# Replacing interface residues in a minibinder against the LeuA allosteric domain

The starting design was an 87-residue minibinder against a Terrabacteria-group protein containing the allosteric (dimerisation) domain of 2-isopropylmalate synthase, LeuA.

Target: MSGRLKLDEVSCEVQDGRLRARVLLSKAGLAHIGLANGLLPEATCERVIAQATINAVRMFTVFAGANHHVVLHDLDIVTSPSARTVLVSLRMGQGEESRFLSGSAAIGDETSFATARAVLDGLNRQLEGLLN

Starting binder: NLSRFFYLEIPFADFGDVDPDDKKMVKEFIEGTKKALKRFAKQFGIKKVTVKDAVIEENGKKSALFKVKGDDAKLIQNLKKRLKVNN

Modelled complex:
Amino acid sequence: MSGRLKLDEVSCEVQDGRLRARVLLSKAGLAHIGLANGLLPEATCERVIAQATINAVRMFTVFAGANHHVVLHDLDIVTSPSARTVLVSLRMGQGEESRFLSGSAAIGDETSFATARAVLDGLNRQLEGLLN
Amino acid sequence: NLSRFFYLEIPFADFGDVDPDDKKMVKEFIEGTKKALKRFAKQFGIKKVTVKDAVIEENGKKSALFKVKGDDAKLIQNLKKRLKVNN
Repeated sequence: MSGRLKLDEVSCEVQDGRLRARVLLSKAGLAHIGLANGLLPEATCERVIAQATINAVRMFTVFAGANHHVVLHDLDIVTSPSARTVLVSLRMGQGEESRFLSGSAAIGDETSFATARAVLDGLNRQLEGLLN
Repeated sequence: NLSRFFYLEIPFADFGDVDPDDKKMVKEFIEGTKKALKRFAKQFGIKKVTVKDAVIEENGKKSALFKVKGDDAKLIQNLKKRLKVNN
């Protein structure tokens, strides 16, 4: 069985001042949809996509018997001479046992996919054995 | 004597950031979760499974409620034990 989550779909729709993000993840024949919304102007598609990605991963952890608490702490887009990169920081766990994780992904053609990949980059190692 | 079904409650606020007043979003969350439950149950060895859904409200919080029923009571109860929604 594959040990990594696959990113099948990422979208963000804007309508009537609202953002609606959808992320579809799959592994080993099981797929989970992650959804999130936000209100303009405070929300951005990147942050709402990151939230939707977290929500999809959380559903995988529920089905694995764990239900890990994960929240988006911060998201930024960094430009260097050679690349544009989505950086995310995540908080996993609760209370004093919580820890920060970081993930990144280079932006190719679409920032939306890079955003979801950055979240997965931050989470995959910590969840790899659990999601089997 | 073992029950052939269980209920799974998923609060919209905890697992989807789904606006319960956005009927399109609620429908998408429910249909996606039903598909996942059916696929997981079959991977768990349950040959016939049905999933019914409802939207419920408790203490001002709205949730999706799923009734998962199958043809093998022991496997259904084992499936219930595998799923962990509450923190």

The binder's first helix lay along target strand residues L30 to N37 and reached target F63. The loop before it set binder F15 against the target helix carrying R58 and M59, while the binder's tail ran past target G65 and N67.

All structures and outcomes here were computed, not measured. Each variant was built from, and compared with, the best design so far, called the template.

## 1. F15->I, E28->G, L37->V

Carrying these replacements, the binder was predicted to be far weaker than the template, which stayed. No reliable pose emerged. Each side chain had shrunk, at positions that had covered target M59, L35 and F63, respectively.

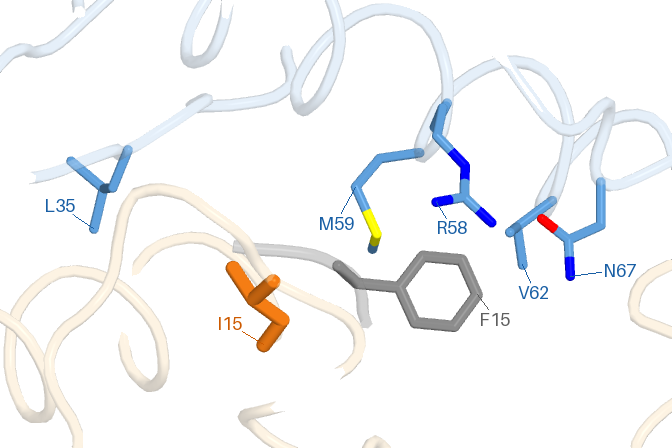
F15->I on the template's pose near target R58, M59 and V62, with the old side chain gray, the new one orange and target residues blue. These views use one predicted model apiece and draw its polar contacts as dashes; the description keeps to bonds found in a majority of the models.

## 2. M25->S, Q43->I, V85->M

This variant showed much poorer predicted binding and was dropped. Binder M25 had spread across target R20 and L35 to N37, whereas the short serine only grazed L35. Isoleucine could not reproduce binder Q43's hydrogen bond to the backbone of target A28. Binder M85 reached target V62, but the backbone bond from its position to target N67 disappeared.

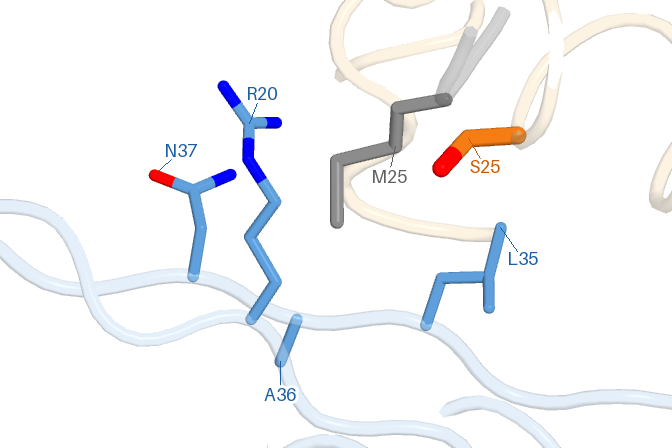
M25->S beside target R20, L35, A36 and N37.

## 3. I10->K, D22->L, N87->S

Modelling suggested far poorer binding, so the template remained. The variant could not be placed with confidence. It put a charge where binder I10 had touched target M59, removed the acid paired with target R20, and shortened the hydrogen-bond partner of target N67.

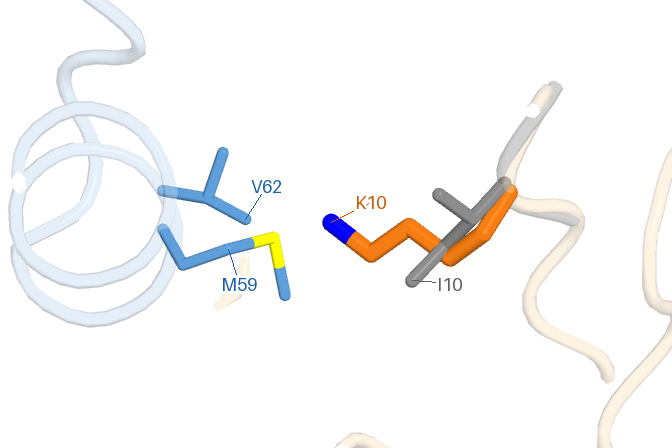
I10->K on the template's pose near target M59 and V62.

## 4. F15->L, F40->N, R82->Y

Next to the template, this variant was predicted to bind much worse and was set aside. Binder F15 had touched target R58, M59, V62 and N67; leucine kept only M59. Binder Y82 settled along target V62 and G65 to N67, but binder positions 36, 40, 82 and 83 all lost hold of target F63, plausibly leaving that hydrophobic ring poorly covered.

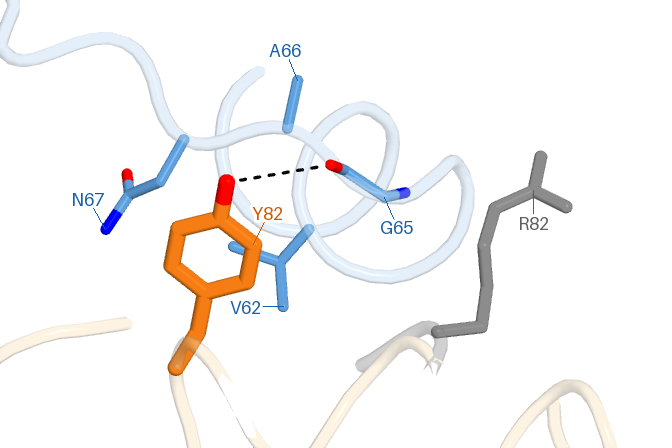
R82->Y near target V62, G65, A66 and N67, with the template laid onto the new pose.

## 5. D19->A, E28->I, K84->Q

Following these replacements, the binder was expected to bind far more weakly, and none was kept. The salt bridges from binder D19 to target R18 and from binder E28 to target R22 vanished, although isoleucine still lay against target I33 and L35. Binder Q84 made no lasting contact where lysine had met target V62, G65 and N67.

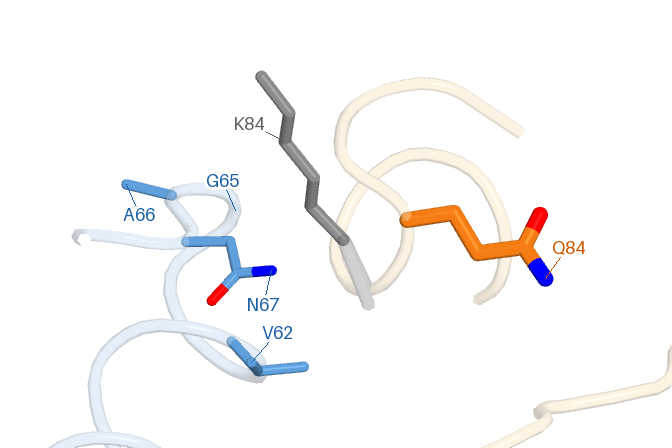
K84->Q beside target V62, G65, A66 and N67.

## 6. D22->M

Per the model, binding fell sharply, and the template stood. No dependable pose was found. Neutral methionine could not replace the aspartate's salt bridge with target R20, and this lone replacement suggested that the charge pair mattered.

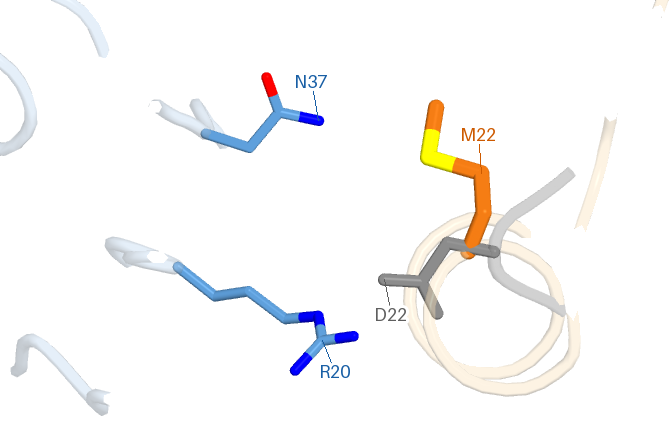
D22->M on the template's pose near target R20 and N37.

## 7. D17->N, D22->Y, L37->F

With these replacements, the binder was probably far weaker than the template, and they were discarded. Its placement was uncertain. Losing the acid opposite target R20 might have sufficed, obscuring any effect of an amide beside target A36 or a bulkier group against target F63.

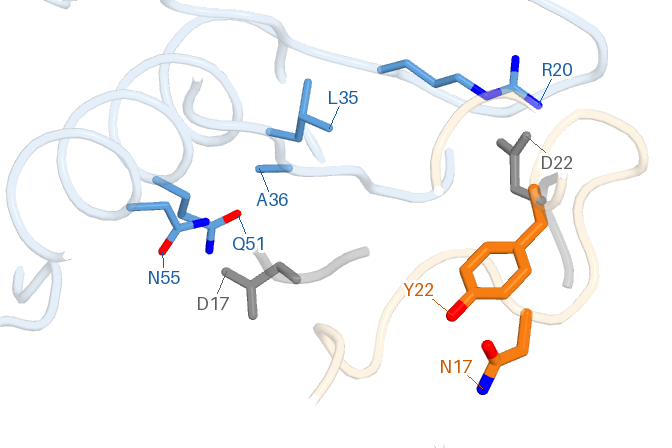
D17->N and D22->Y on the template's pose near target R20, A36 and N55.

## 8. F40->V

This variant showed essentially unchanged predicted binding, so the template was retained. Valine gave up the ring's contact with target L30 but still met target F63, as binder R82 now did too. Hydrophobic cover of F63 seemed more important here than aromaticity.

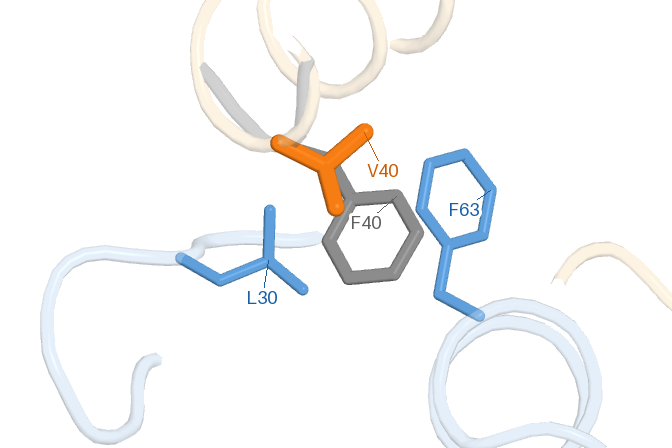
F40->V beside target L30 and F63.

## 9. F29->Y, L83->A, V85->I

The calculation suggested much poorer binding, and the variant was dropped. It had no trustworthy pose. Alanine shortened a side chain that had rested on target F63, tyrosine added a hydroxyl near target L35, and isoleucine enlarged a residue whose backbone had bonded to target N67. Their effects could not be separated.

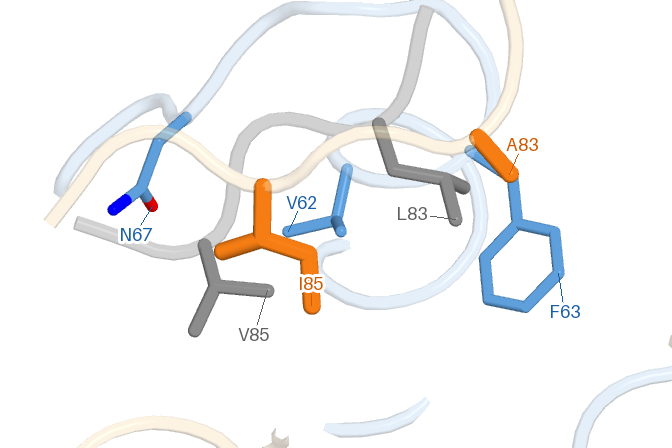
L83->A and V85->I near target V62, F63 and N67.

## 10. F29->L

Beside the template, which stayed, this variant was predicted to bind far worse. No convincing complex formed. Binder F29 had only brushed target L35, so its contacts did not explain the loss; perhaps the ring supported the binder's own fold.

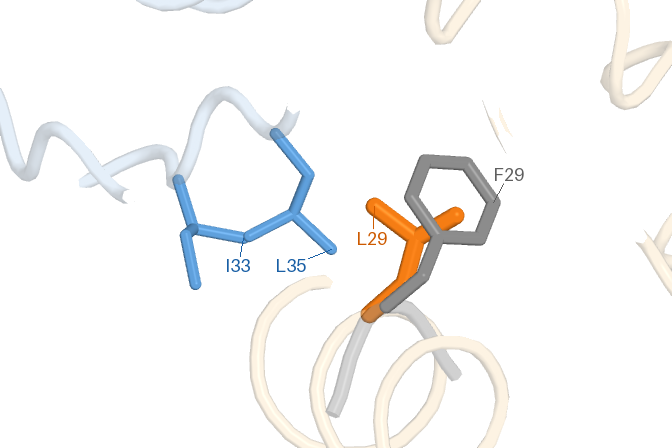
F29->L near target I33 and L35.

## 11. F15->M, D22->V, Q43->H

After these replacements, the binder was expected to bind much more weakly, and none was carried forward. The pose was unresolved. The ring against target M59, the acid facing target R20 and the amide bonded to target A28 had all gone at once.

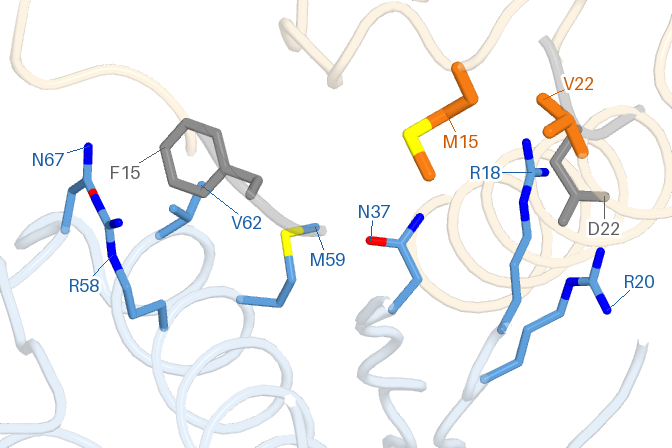
F15->M and D22->V on the template's pose near target R20, R58 and M59.

## 12. F15->W

Computed binding moved steeply downward, leaving the template in place. Tryptophan made a backbone hydrogen bond to target N55 but lost phenylalanine's packing against the target helix, and binder V18 left target L35. The larger ring apparently did not fit.

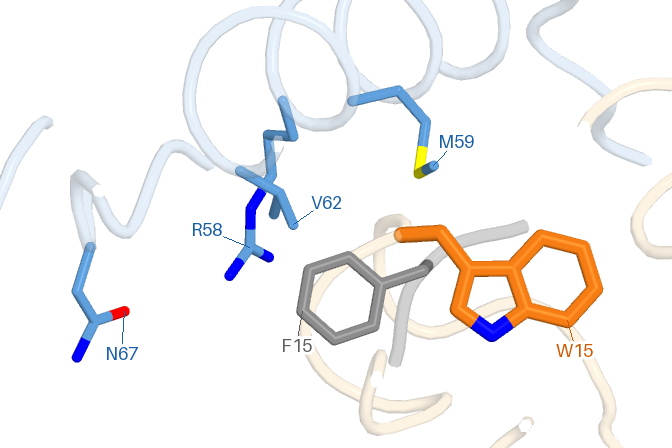
F15->W beside target R58, M59, V62 and N67.

## 13. E28->G

Carrying this replacement, the binder was probably far weaker, and it was discarded. No credible pose remained. Glutamate had paired with target R22 while lying across target I33 and L35. Glycine could do neither and may also have loosened the binder's helix.

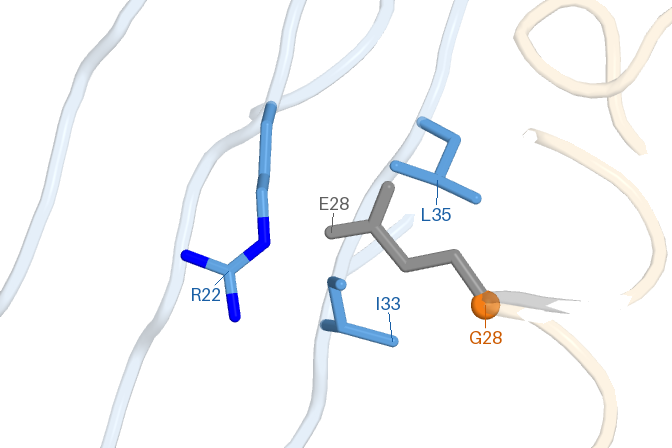
E28->G on the template's pose near target R22, I33 and L35.

## 14. F15->I, D17->E, L37->P

This variant showed far poorer predicted binding and was not kept. Its position on the target was unclear. Besides losing the ring at target M59 and lengthening the acid near target A36, it introduced a proline likely to distort the binder helix facing target F63.

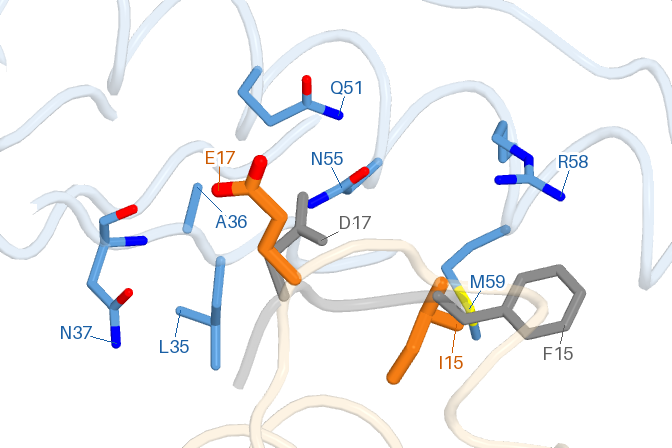
F15->I and D17->E near target A36, N55, R58 and M59.

## 15. N87->D

Modelling suggested about the same binding, so the template continued. The terminal residue's hydrogen bond to target N67 disappeared, as did binder D19's salt bridge with target R18, while binder F29 gained contact with target M59. Neither lost interaction appeared essential.

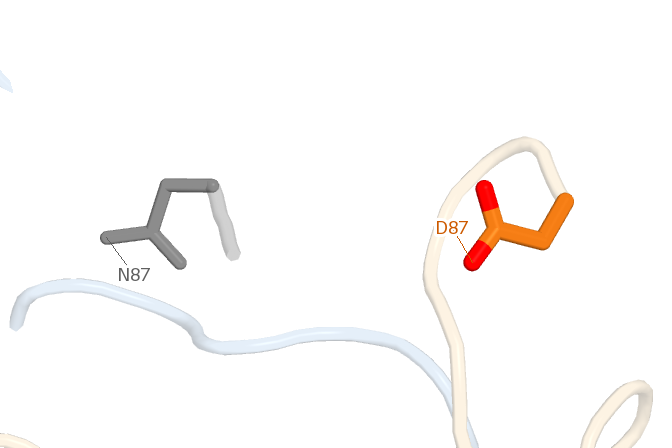
N87->D, with the template laid onto the new pose and no target residue close enough to draw.

## 16. K24->D, A36->S, R39->E

Next to the template, this variant was predicted to bind better, and it became the new template. Binder S36 kept alanine's contact with target F63 and added hydrogen bonds to target H32 and the backbone of target A31. Binder E39 rested against target L30, which arginine had only skimmed. Binder D24 gave up lysine's salt bridge with target E13 and lay just within reach of target R20.

The new hydroxyl, or extra negative charge near an arginine-rich surface, could have helped, but no replacement was tested alone.

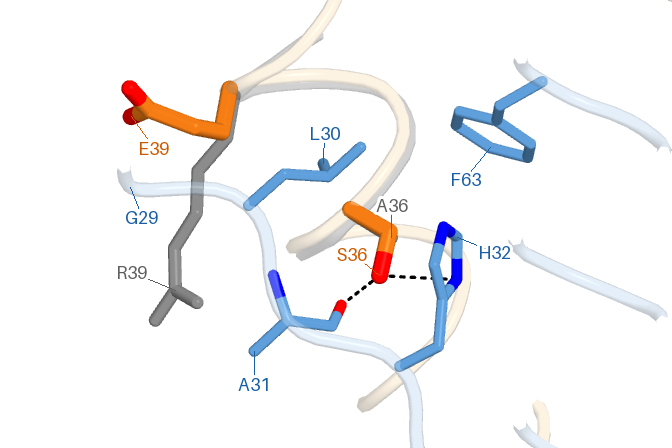
A36->S and R39->E beside target L30, A31, H32 and F63.

## 17. D17->G

Following this replacement, the binder was predicted to bind far more strongly, and the variant became the template. In the previous template, binder D17 had hydrogen-bonded to target Q51 and N55. Glycine instead formed a backbone-to-backbone bond with target N37, perhaps because its flexibility let the loop approach the strand.

Binder D14 gained contacts with target R58 and N67, and binder F15 traded target V62 for N55. The backbone bonds from binder R82 and K84 to target G65 and V62 were lost.

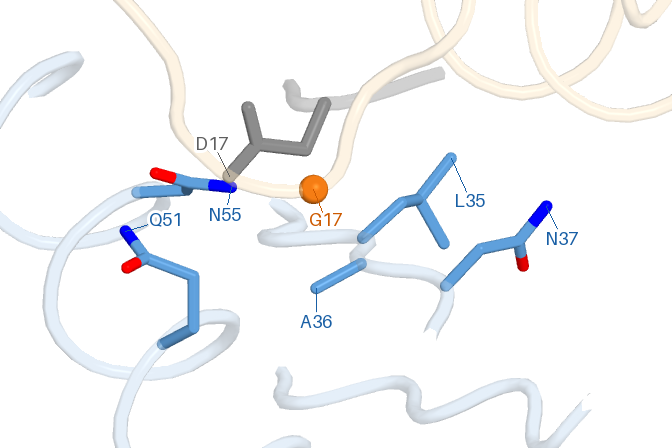
D17->G beside target A36, N37, Q51 and N55.

## The resulting design

The best design carried D17->G, K24->D, A36->S and R39->E. Its interface was modelled confidently, and its predicted binding was far better than the starting design's.

Final binder: NLSRFFYLEIPFADFGGVDPDDKDMVKEFIEGTKKSLKEFAKQFGIKKVTVKDAVIEENGKKSALFKVKGDDAKLIQNLKKRLKVNN

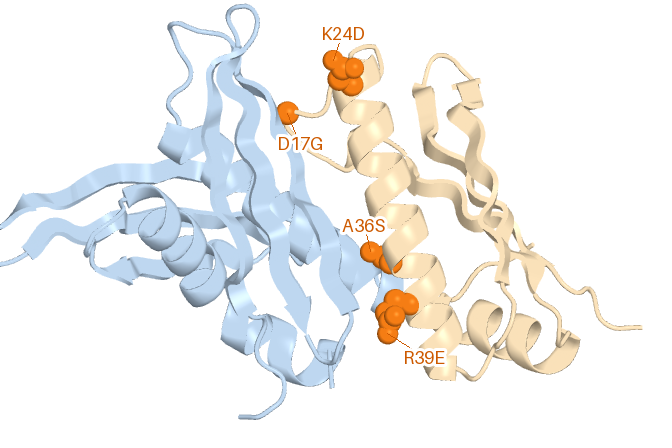
The whole final complex, with the target pale blue, the binder pale orange and side chains that differ from the start as orange spheres.

## What this target wants

The predictions favored acids at binder positions 22 and 28, opposite target R20 and R22, and phenylalanine at binder 15 against target R58 and M59. They also favored phenylalanine at binder 29 and glycine at binder 17, whose backbone met target N37.

The preferred design covered target F63 with binder L37, F40 and L83, and target L35 with binder M25; valine had been tolerated at binder 40. Binder S36, bonded to target A31 and H32, was favored together with D24 and E39.

The predictions argued against removing the acids at binder 22 or 28, enlarging the ring at 15, or shrinking the side chain at 29. Variants with aliphatic residues at binder 15 or reduced cover of target F63 also fared poorly, though always with several replacements at once.